The target is profilin from Schizosaccharomyces pombe: MSWQAYVDTSLLGTGKIDRAAIVSRAGDSVWAASAGFNLSPQEIQGLAAGFQDPPSMFGTGIILAGQKYITIRAEGRSIYGKLQKEGIICVATKLCILVSHYPETTLPGEAAKITEALADYLVGVGY

The starting antibody Fv, numbered sequentially along each chain: VH: QVQLVQSGAEVKKPGSSVKVSCKASGYTFNSYNIHWVRQAPGQGLEWMGIIVPRSGSTYYNQRFKGRVTITADESTSTAYMELSSLRSEDTAVYYCARSDGMDLGLDYWGQGTLVTVSS VL: DIVMTQTPLSLSVTPGQPASISCRSSQSLVNGNIMSFLHWYLQKPGQSPQLLIYKVSDRASGVPDRFSGSGSGTDFTLKISRVEAEDVGVYYCMQAGPDTSTFGQGTKLEIK

This is the structural model for those sequences.
Amino acid sequence: MSWQAYVDTSLLGTGKIDRAAIVSRAGDSVWAASAGFNLSPQEIQGLAAGFQDPPSMFGTGIILAGQKYITIRAEGRSIYGKLQKEGIICVATKLCILVSHYPETTLPGEAAKITEALADYLVGVGY
Amino acid sequence: QVQLVQSGAEVKKPGSSVKVSCKASGYTFNSYNIHWVRQAPGQGLEWMGIIVPRSGSTYYNQRFKGRVTITADESTSTAYMELSSLRSEDTAVYYCARSDGMDLGLDYWGQGTLVTVSS
Amino acid sequence: DIVMTQTPLSLSVTPGQPASISCRSSQSLVNGNIMSFLHWYLQKPGQSPQLLIYKVSDRASGVPDRFSGSGSGTDFTLKISRVEAEDVGVYYCMQAGPDTSTFGQGTKLEIK
């Protein structure tokens, strides 16, 4: 089983997510990413820290692939952000964090539903 | 209306290659995935592989040991499957089929392309 | 790789009677806890396959409610509550993963 296949088939393959990645829950490695969606070590560390203290993300925003998103939800396993008509959906599981970027042509709720569904699957199989 | 229209039947010699096309219409090509499935005469369905047109990524059934190559051209909404080093046991009907990324159900199928490999 | 095994491989049914087809996976498929990837297809004589049931139990568009799917783990079942003449063909289960999919051998349904 390839982590890249979950990015490619289960996220990008929906046609609703245009960039995606899976990173370690600790924020220390990228397990898979779509082409050109380059997450820096500082960015994934910051995201992981945000899941330890979700309210802080409203002050700092979500910084991923060199873009800053305004945090619109940060609670539990879910941190969502927007930049103009695009957005970012981040969902933590036990061992990883799913990161989905959606374009303006995608409804935010659709992107969230897709990403949360993959998170549910991963939790169910032990991740 | 969603349609997948495949190229016509082919007769091939052992050791050669075949390339089958699958023209998609009635939906946004990059919003769905294309699979290839074959069926030898009197036999069951065999999954060959998938292409994700949005990313260009491909995944293959290892049974084919690198003999299969799946490609897609967004500008023409067409997917292709090429099978090389043909053997008589590759005689089959080859189908393309569409899926979304979440459930991977093959909801629309092409009409099939008969490829006959004979010496 | 996951191997899908169907039983029976052939089934002859009197019209109006129920039919049941079993599909077993070589590895556990936990319904509802994985990206649910057990699907059923019907291939009528001379036709391309058609999606019948997806995600274990969801009927595809236009599929009559006499068709139902169930199962979890390694054991999955397709049921036809009352078989009709139009139901003849070969039924396939499929395990669908993000990088690999596998069909069962098929079950031929005939009217006797």
């Amino acid at each position: 089983m390839s982590w890249q296949a979950y990015v490619d088939t289960s996220l990008l393959g929906t046609g609703k997510i245009d960039r995606a990645a899976i990173v370690s829950r600790a924020g220390d490695s990228v397990w898979a990413a779509s082409a050109g969606f380059n997450l820096s070590p500082q960015e994934i560390q910051g995201l992981a820290a945000g899941f330890q203290d979700p309210p802080s993300m409203f002050g700092t925003g979500i910084i991923l692939a060199g873009q800053k998103y305004i945090t619109i939800r940060a609670e539990g396993r879910s941190i969502y952000g927007k930049l103009q008509k695009e957005g970012i959906i981040c969902v933590a599981t036990k061992l990883c964090i799913l990161v989905s970027h959606y374009p303006e042509t995608t409804l935010p709720g659709e992107a969230a539903k897709i990403t949360e569904a993959l998170a549910d699957y991963l939790v169910g199989v032990g991740y | 209306q969603v349609q997948l229209v495949q190229s016509g039947a082919e007769v091939k010699k052992p050791g050669s290659s075949v390339k089958v096309s699958c023209k998609a219409s009635g939906y946004t090509f990059n919003s769905y995935n294309i699979h290839w499935v074959r069926q030898a005469p009197g036999q069951g369905l065999e999954w060959m592989g998938i292409i994700v047109p949005r990313s260009g990524s491909t995944y293959y059934n290892q049974r084919f040991k690198g003999r299969v190559t799946i490609t897609a051209d967004e500008s023409t909404s067409t997917a292709y499957m090429e099978l090389s080093s043909l053997r008589s046991e590759d005689t089959a009907v080859y189908y393309c089929a569409r899926s979304d990324g979440m459930d991977l159900g093959l909801d629309y199928w092409g009409q099939g392309t008969l490829v006959t490999v004979s010496s | 790789d996951i191997v899908m095994t169907q039983t029976p491989l052939s089934l002859s049914v009197t019209p109006g009677q129920p039919a049941s087809i079993s599909c077993r996976s070589s590895q556990s498929l936990v319904n509802g806890n994985i990206m649910s990837f057990l699907h059923w297809y019907l291939q009528k004589p001379g036709q391309s396959p058609q999606l019948l049931i997806y995600k274990v139990s969801d009927r595809a568009s236009g599929v009559p409610d006499r068709f139902s799917g169930s199962g979890s783990g390694t054991d999955f079942t397709l049921k036809i509550s009352r078989v009709e003449a139009e139901d003849v063909g070969v039924y396939y289960c499929m395990q669908a993963g993000p990088d690999t999919s596998t069909f069962g051998q098929g079950t031929k349904l005939e009217i006797k």

All structures and binding effects described here were computed rather than measured.

The first candidate combined isoleucine in place of heavy Met102, serine in place of heavy Asp107, isoleucine in place of light Val56 and glutamate in place of light Asp99. Predicted binding improved, making it the current lead. Heavy Met102 had rested against target Thr14 and Ile114, whereas isoleucine met Ser10, Ala117 and Leu118, a largely nonpolar helical patch. Light residue 99 now only grazed the target, and the other two made no lasting contact. Elsewhere, heavy Ser31 and Asn33 gained hydrogen bonds to the target backbone while heavy Arg54 lost one. No single edit could be credited.

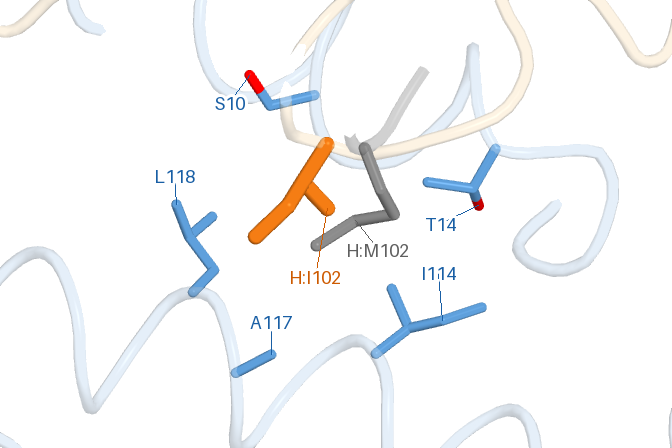
Isoleucine (orange) in place of heavy Met102 (gray), with target Ser10, Thr14, Ile114, Ala117 and Leu118 (blue). Only one of the repeated predictions is pictured each time, with dashes for its possible hydrogen bonds; the description keeps to bonds found in a majority of the models.

Histidine in place of heavy Tyr59 was strongly disfavored by the calculation. Tyrosine had lain against target Ala5 and Thr9 and hydrogen-bonded to Asp8; with histidine, no reliable pose emerged. The shorter side chain probably could not do both jobs.

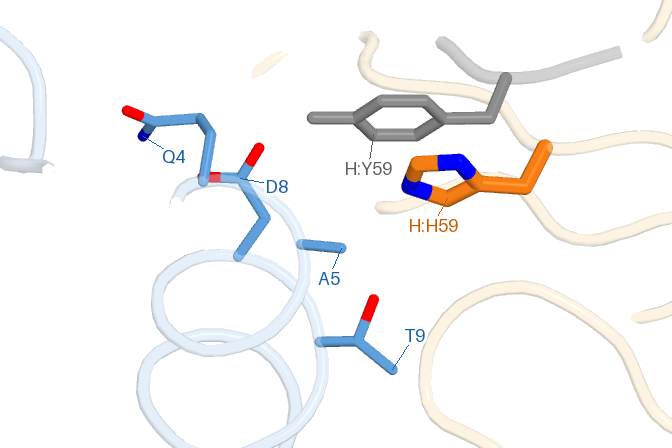
Histidine in place of heavy Tyr59, with target Gln4, Ala5, Asp8 and Thr9.

Next came serine in place of heavy Tyr32, threonine in place of heavy Ile50, asparagine in place of light Met35 and glutamine in place of light Phe37. Predicted binding was probably reduced. Light Met35 had nestled among target Met1, Tyr6, Tyr121, Leu122 and Val125, a hydrophobic cluster that polar asparagine failed to engage. Heavy residues 32 and 50 also lost packing, although light Gln37 still met target Tyr121.

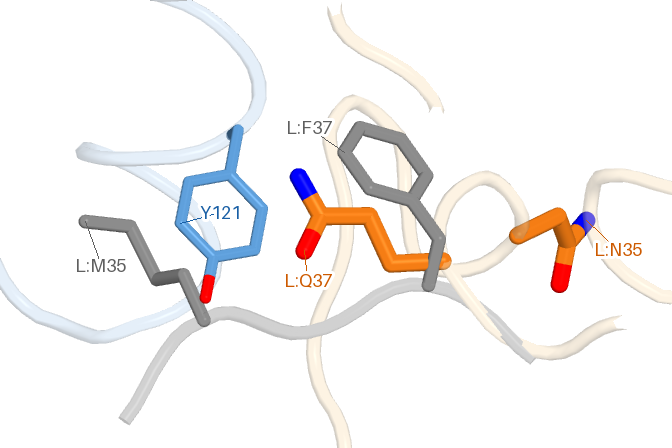
Asparagine and glutamine in place of light Met35 and Phe37 near target Tyr121, with the old binder overlaid on the new pose.

Asparagine in place of heavy Ser31 left predicted binding essentially unchanged. Both residues touched target Gly15 and formed a backbone-to-backbone hydrogen bond with it, an interaction that different side chains can support.

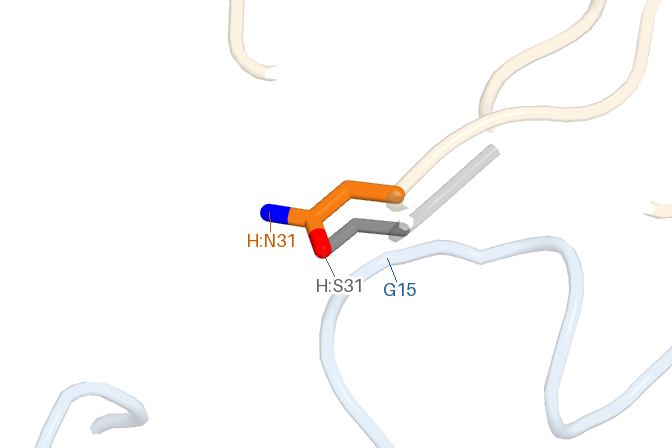
Asparagine in place of heavy Ser31, beside target Gly15.

With arginine in place of heavy Gly105, the candidate was predicted to bind more tightly and became the current lead. Neither residue contacted profilin consistently, but the backbone of heavy Ile102 gained a hydrogen bond to target Ser10. Replacing flexible glycine may have helped indirectly by settling the loop.

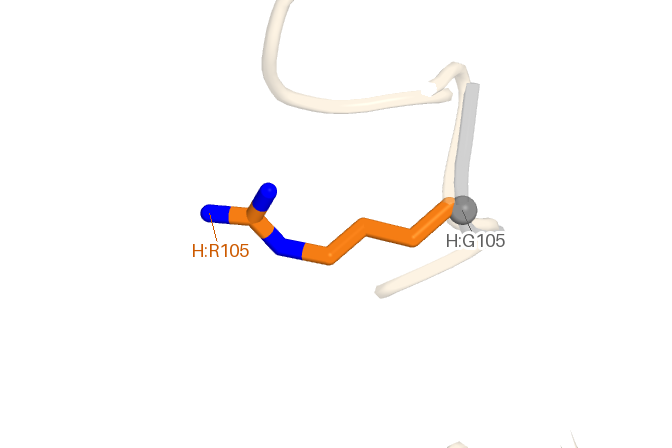
Arginine in place of heavy Gly105, with no target residue close enough to draw.

Another candidate carried glutamine in place of both heavy Ser31 and heavy Tyr59, phenylalanine in place of light Pro98 and asparagine in place of light Glu99. It was expected to be a much weaker binder and could not be placed with confidence. Losing the tyrosine's hydrogen bond to target Asp8, or the proline's fit against target Ala5 and Tyr6, was a plausible cause.

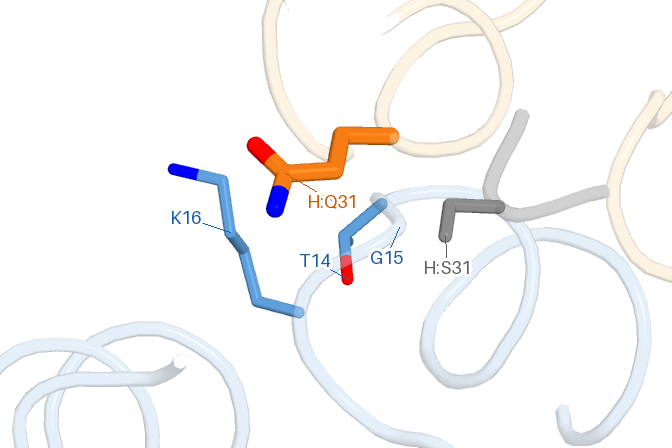
Glutamine in place of heavy Ser31, with target Thr14, Gly15 and Lys16.

Tyrosine in place of heavy Val52, asparagine in place of heavy Ser55, histidine in place of heavy Gly101 and valine in place of light Glu99 together reduced predicted binding sharply. The pose became uncertain. Heavy Val52 had sat against target Asp8, and heavy Gly101 had skimmed target Ser10 and Thr14, so rings at these positions may have crowded the helix.

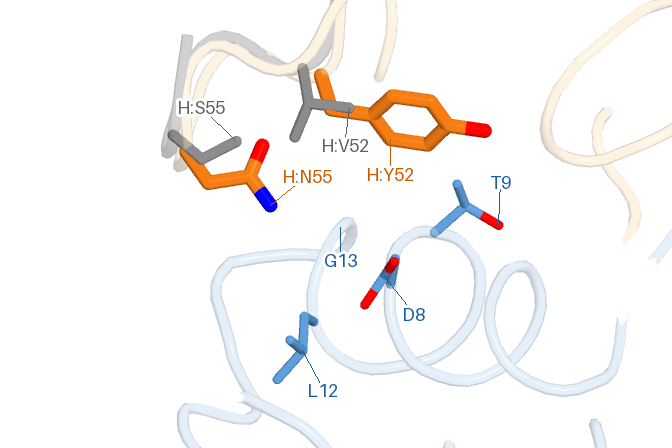
Tyrosine and asparagine in place of heavy Val52 and Ser55 near target Asp8, Thr9, Leu12 and Gly13, with the old binder overlaid on the new pose.

Phenylalanine in place of heavy Ile102 made little difference to predicted binding, and isoleucine stayed. The new residue kept the backbone hydrogen bond to target Ser10 and the packing against Ser10 and Ala117, though not Leu118. This patch apparently accepted more than one hydrophobic shape.

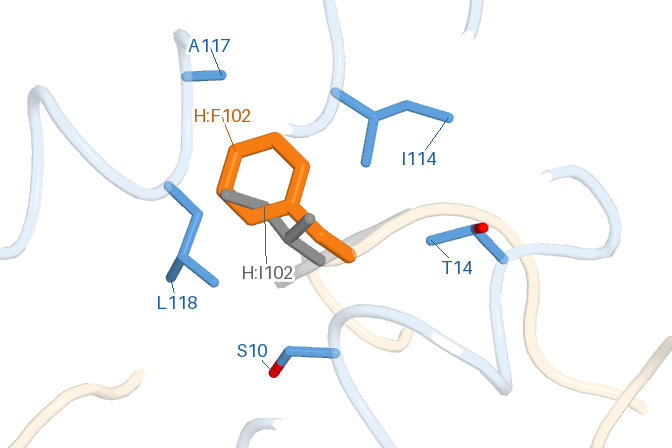
Phenylalanine in place of heavy Ile102, with target Ser10, Thr14, Ile114, Ala117 and Leu118.

Threonine in place of light Ser36 was predicted to stabilize the complex slightly and joined the current lead. Both residues hydrogen-bonded to target Tyr121 through their own backbone, so the contacts did not explain the gain.

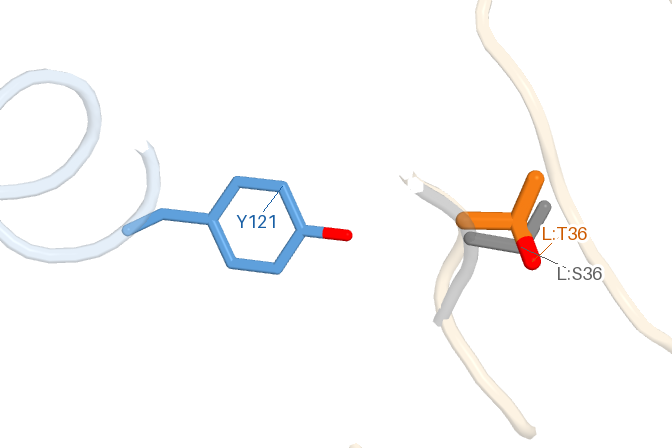
Threonine in place of light Ser36, beside target Tyr121.

Aspartate in place of light Glu99, a return to the starting residue, was about neutral in the calculation and was not kept. The shorter acid reached target Ala5 but no longer Ser2, suggesting that the extra reach mattered little.

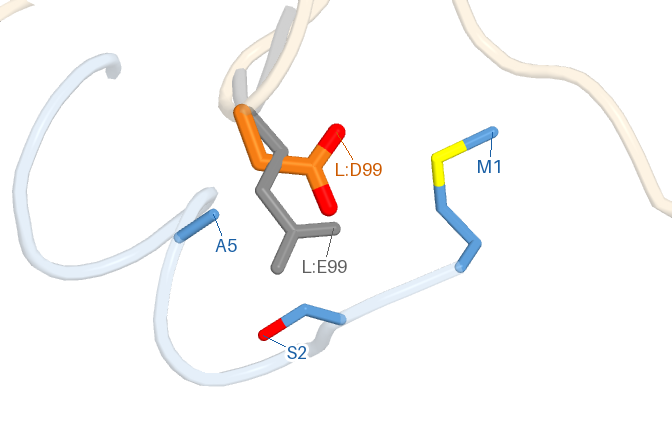
Aspartate in place of light Glu99, with target Met1, Ser2 and Ala5.

The following candidate had lysine in place of heavy Tyr32, phenylalanine in place of heavy Ile102, proline in place of light Met35 and serine in place of light Thr36. It was predicted to bind more weakly. Proline still touched target Tyr6, Val125 and Tyr127 but lacked methionine's contacts with Met1, Trp3, Tyr121 and Leu122. Lysine traded tyrosine's packing for a hydrogen bond to the backbone of target Thr14. Poorer coverage of the hydrophobic cluster was a likely contributor.

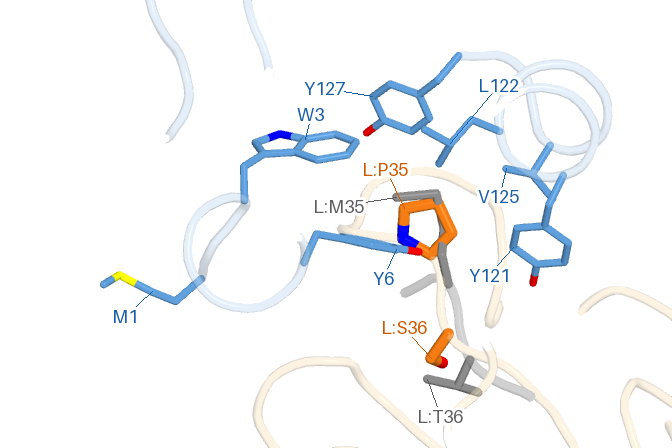
Proline and serine in place of light Met35 and Thr36, with target residues including Trp3, Tyr6, Tyr121 and Val125.

Threonine in place of heavy Ser31, isoleucine in place of heavy Asn33, leucine in place of light Val30 and aspartate in place of light Glu99 were together predicted to destabilize the complex greatly. Isoleucine touched target Thr9 and Gly13, but its side chain could not reproduce asparagine's hydrogen bond to the Thr9 backbone. Heavy Ile50 and Tyr59 also lost contact with that threonine. The other edited residues changed their contacts little, which cast suspicion on heavy position 33 without isolating it.

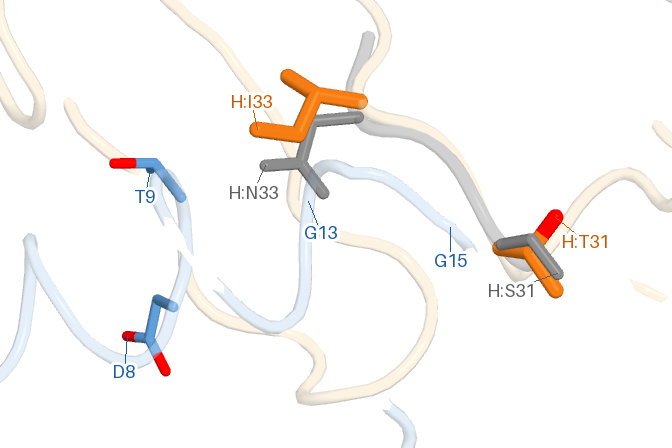
Threonine and isoleucine in place of heavy Ser31 and Asn33, with target Asp8, Thr9, Gly13 and Gly15.

With tryptophan in place of light Pro98, a far weaker binder was expected. Proline had fitted against target Tyr6 and Ala5 while its backbone hydrogen-bonded to Thr9; tryptophan yielded no dependable pose. Its bulk, or the loss of proline's constraint on the loop, could have been responsible.

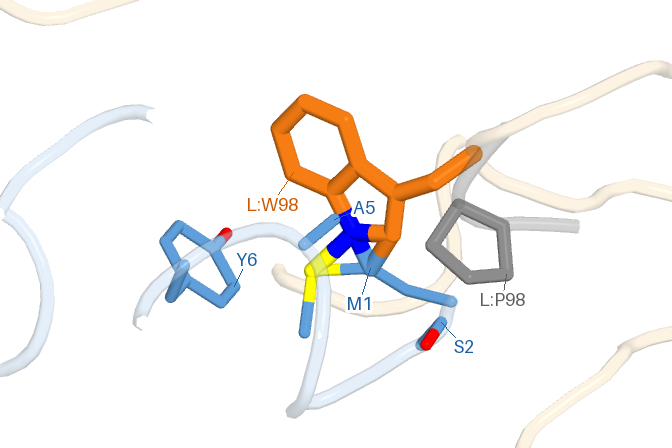
Tryptophan in place of light Pro98 near target Met1, Ser2, Ala5 and Tyr6, with the old binder overlaid on the new pose.

Threonine in place of heavy Asn33 greatly reduced predicted binding, and the complex could not be modelled confidently. Although polar, threonine is shorter than asparagine and, like isoleucine, branches near the backbone. The amide's reach to the backbone of target Thr9 therefore seemed more important than polarity alone.

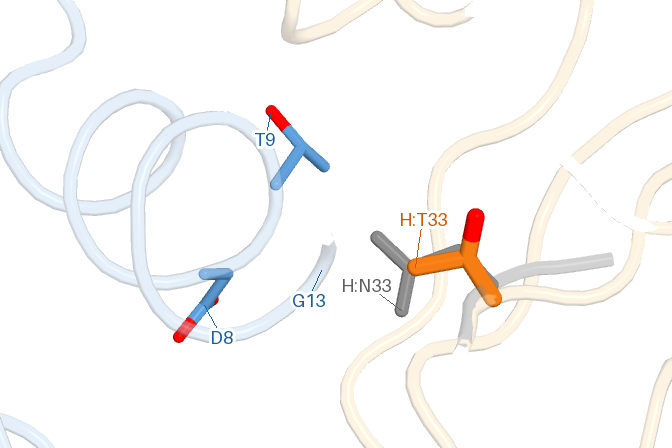
Threonine in place of heavy Asn33, with target Asp8, Thr9 and Gly13.

Tryptophan in place of heavy Arg54 was heavily disfavored by the calculation. Arginine had lain against the oppositely charged target Asp18, whereas the indole settled on Leu12 and Gly13. Heavy Asn33 also lost its hydrogen bond to target Thr9. The new packing apparently could not offset the missing charge and the disturbed neighbor.

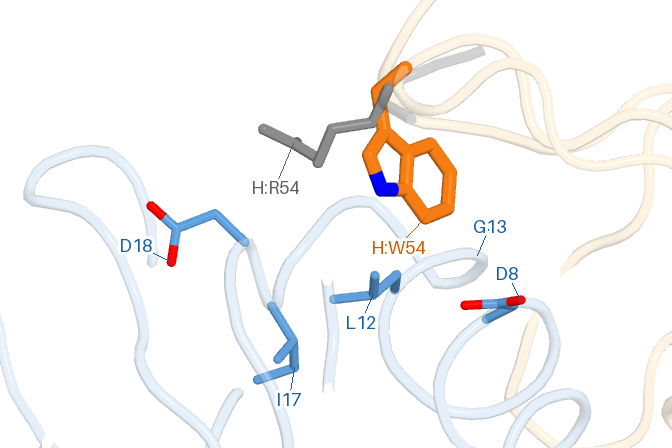
Tryptophan in place of heavy Arg54, with target Asp8, Leu12, Gly13, Ile17 and Asp18.

Proline in place of light Met35, this time alone, was predicted to destabilize the complex. It added a backbone hydrogen bond to target Tyr121 but gave up packing against Trp3, Tyr6, Leu122 and Tyr127. A long, flexible side chain seemed to fill this cluster better than a compact ring.

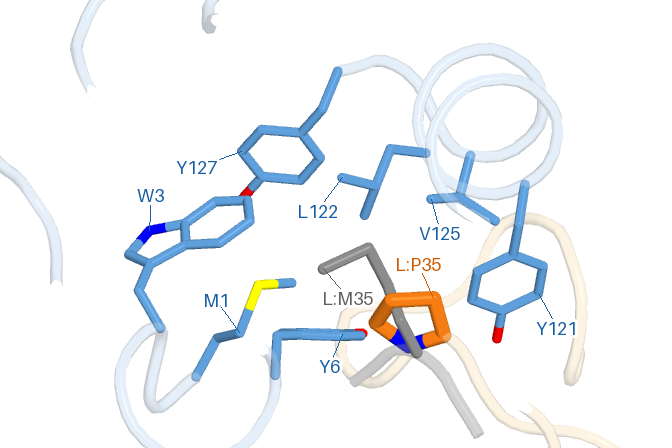
Proline in place of light Met35, with target Met1, Trp3, Tyr6, Tyr121, Leu122, Val125 and Tyr127.

A further candidate brought tyrosine in place of heavy Asn33, glutamine in place of heavy Leu104, methionine in place of light Asn33 and serine in place of light Pro98. It was predicted to bind far more weakly and lacked a trustworthy pose. All the replaced residues except light Asn33 had engaged target Thr9, so several supports around that residue may have failed together.

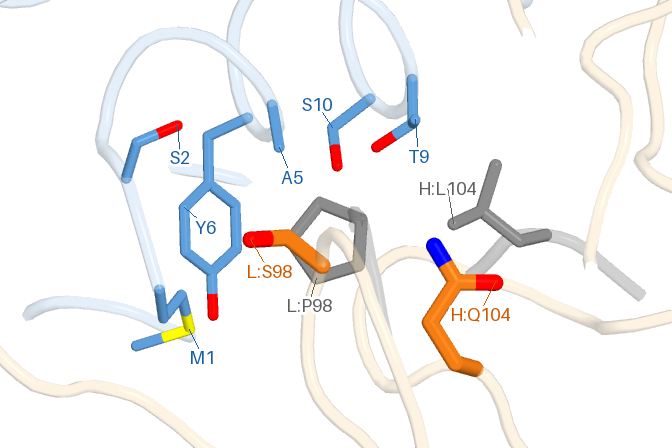
Serine in place of light Pro98 and glutamine in place of heavy Leu104, with target residues including Ala5, Tyr6, Thr9 and Ser10.

With histidine in place of heavy Tyr32, predicted binding was about the same, and the current lead stood. Tyrosine had covered target Thr14 and Gly15, while histidine merely brushed Gly13. New contacts elsewhere, including a hydrogen bond from heavy Arg54 to the backbone of target Gly15, may have compensated.

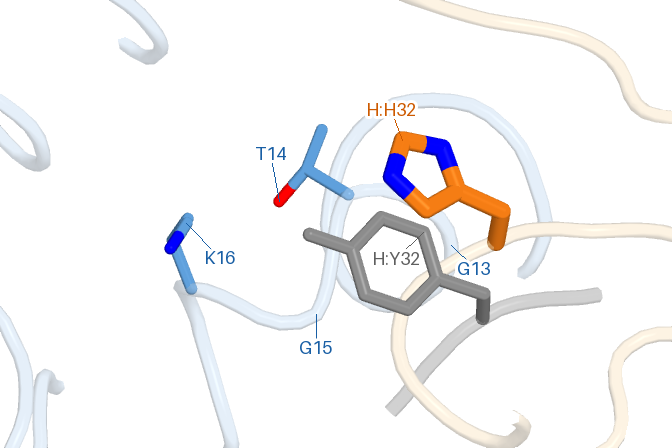
Histidine in place of heavy Tyr32, with target Gly13, Thr14, Gly15 and Lys16.

The best design overall carried heavy Ile102, Arg105 and Ser107 with light Thr36, Ile56 and Glu99. It was expected to be a much stronger binder than the starting antibody, and its interface was modelled with moderate confidence.

Its sequence: VH: QVQLVQSGAEVKKPGSSVKVSCKASGYTFNSYNIHWVRQAPGQGLEWMGIIVPRSGSTYYNQRFKGRVTITADESTSTAYMELSSLRSEDTAVYYCARSDGIDLRLSYWGQGTLVTVSS VL: DIVMTQTPLSLSVTPGQPASISCRSSQSLVNGNIMTFLHWYLQKPGQSPQLLIYKISDRASGVPDRFSGSGSGTDFTLKISRVEAEDVGVYYCMQAGPETSTFGQGTKLEIK

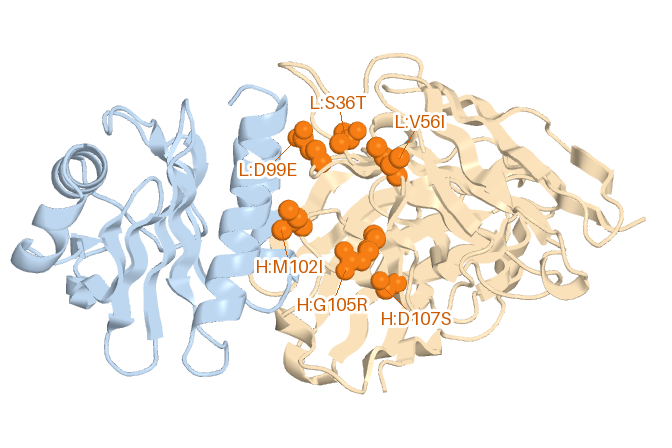
The final complex, with profilin pale blue, the binder pale orange and side chains that differ from the start as orange spheres.

The predictions favored a close fit around target Ala5, Asp8 and Thr9 on profilin's first helix. That meant an amide at heavy 33, tyrosine's ring and hydroxyl at heavy 59 and compact proline at light 98, with arginine at heavy 54 beside target Asp18. They also favored hydrophobic side chains bridging the first and last helices: long, flexible methionine at light 35, and isoleucine or phenylalanine at heavy 102. Arginine at heavy 105 and, slightly, threonine at light 36 were preferred without making new contacts of their own, while heavy 31, heavy 32 and light 99 tolerated modest changes. The calculations argued against branching near the backbone at heavy 33, shortening heavy 59 or light 35, and placing tryptophan at heavy 54 or light 98.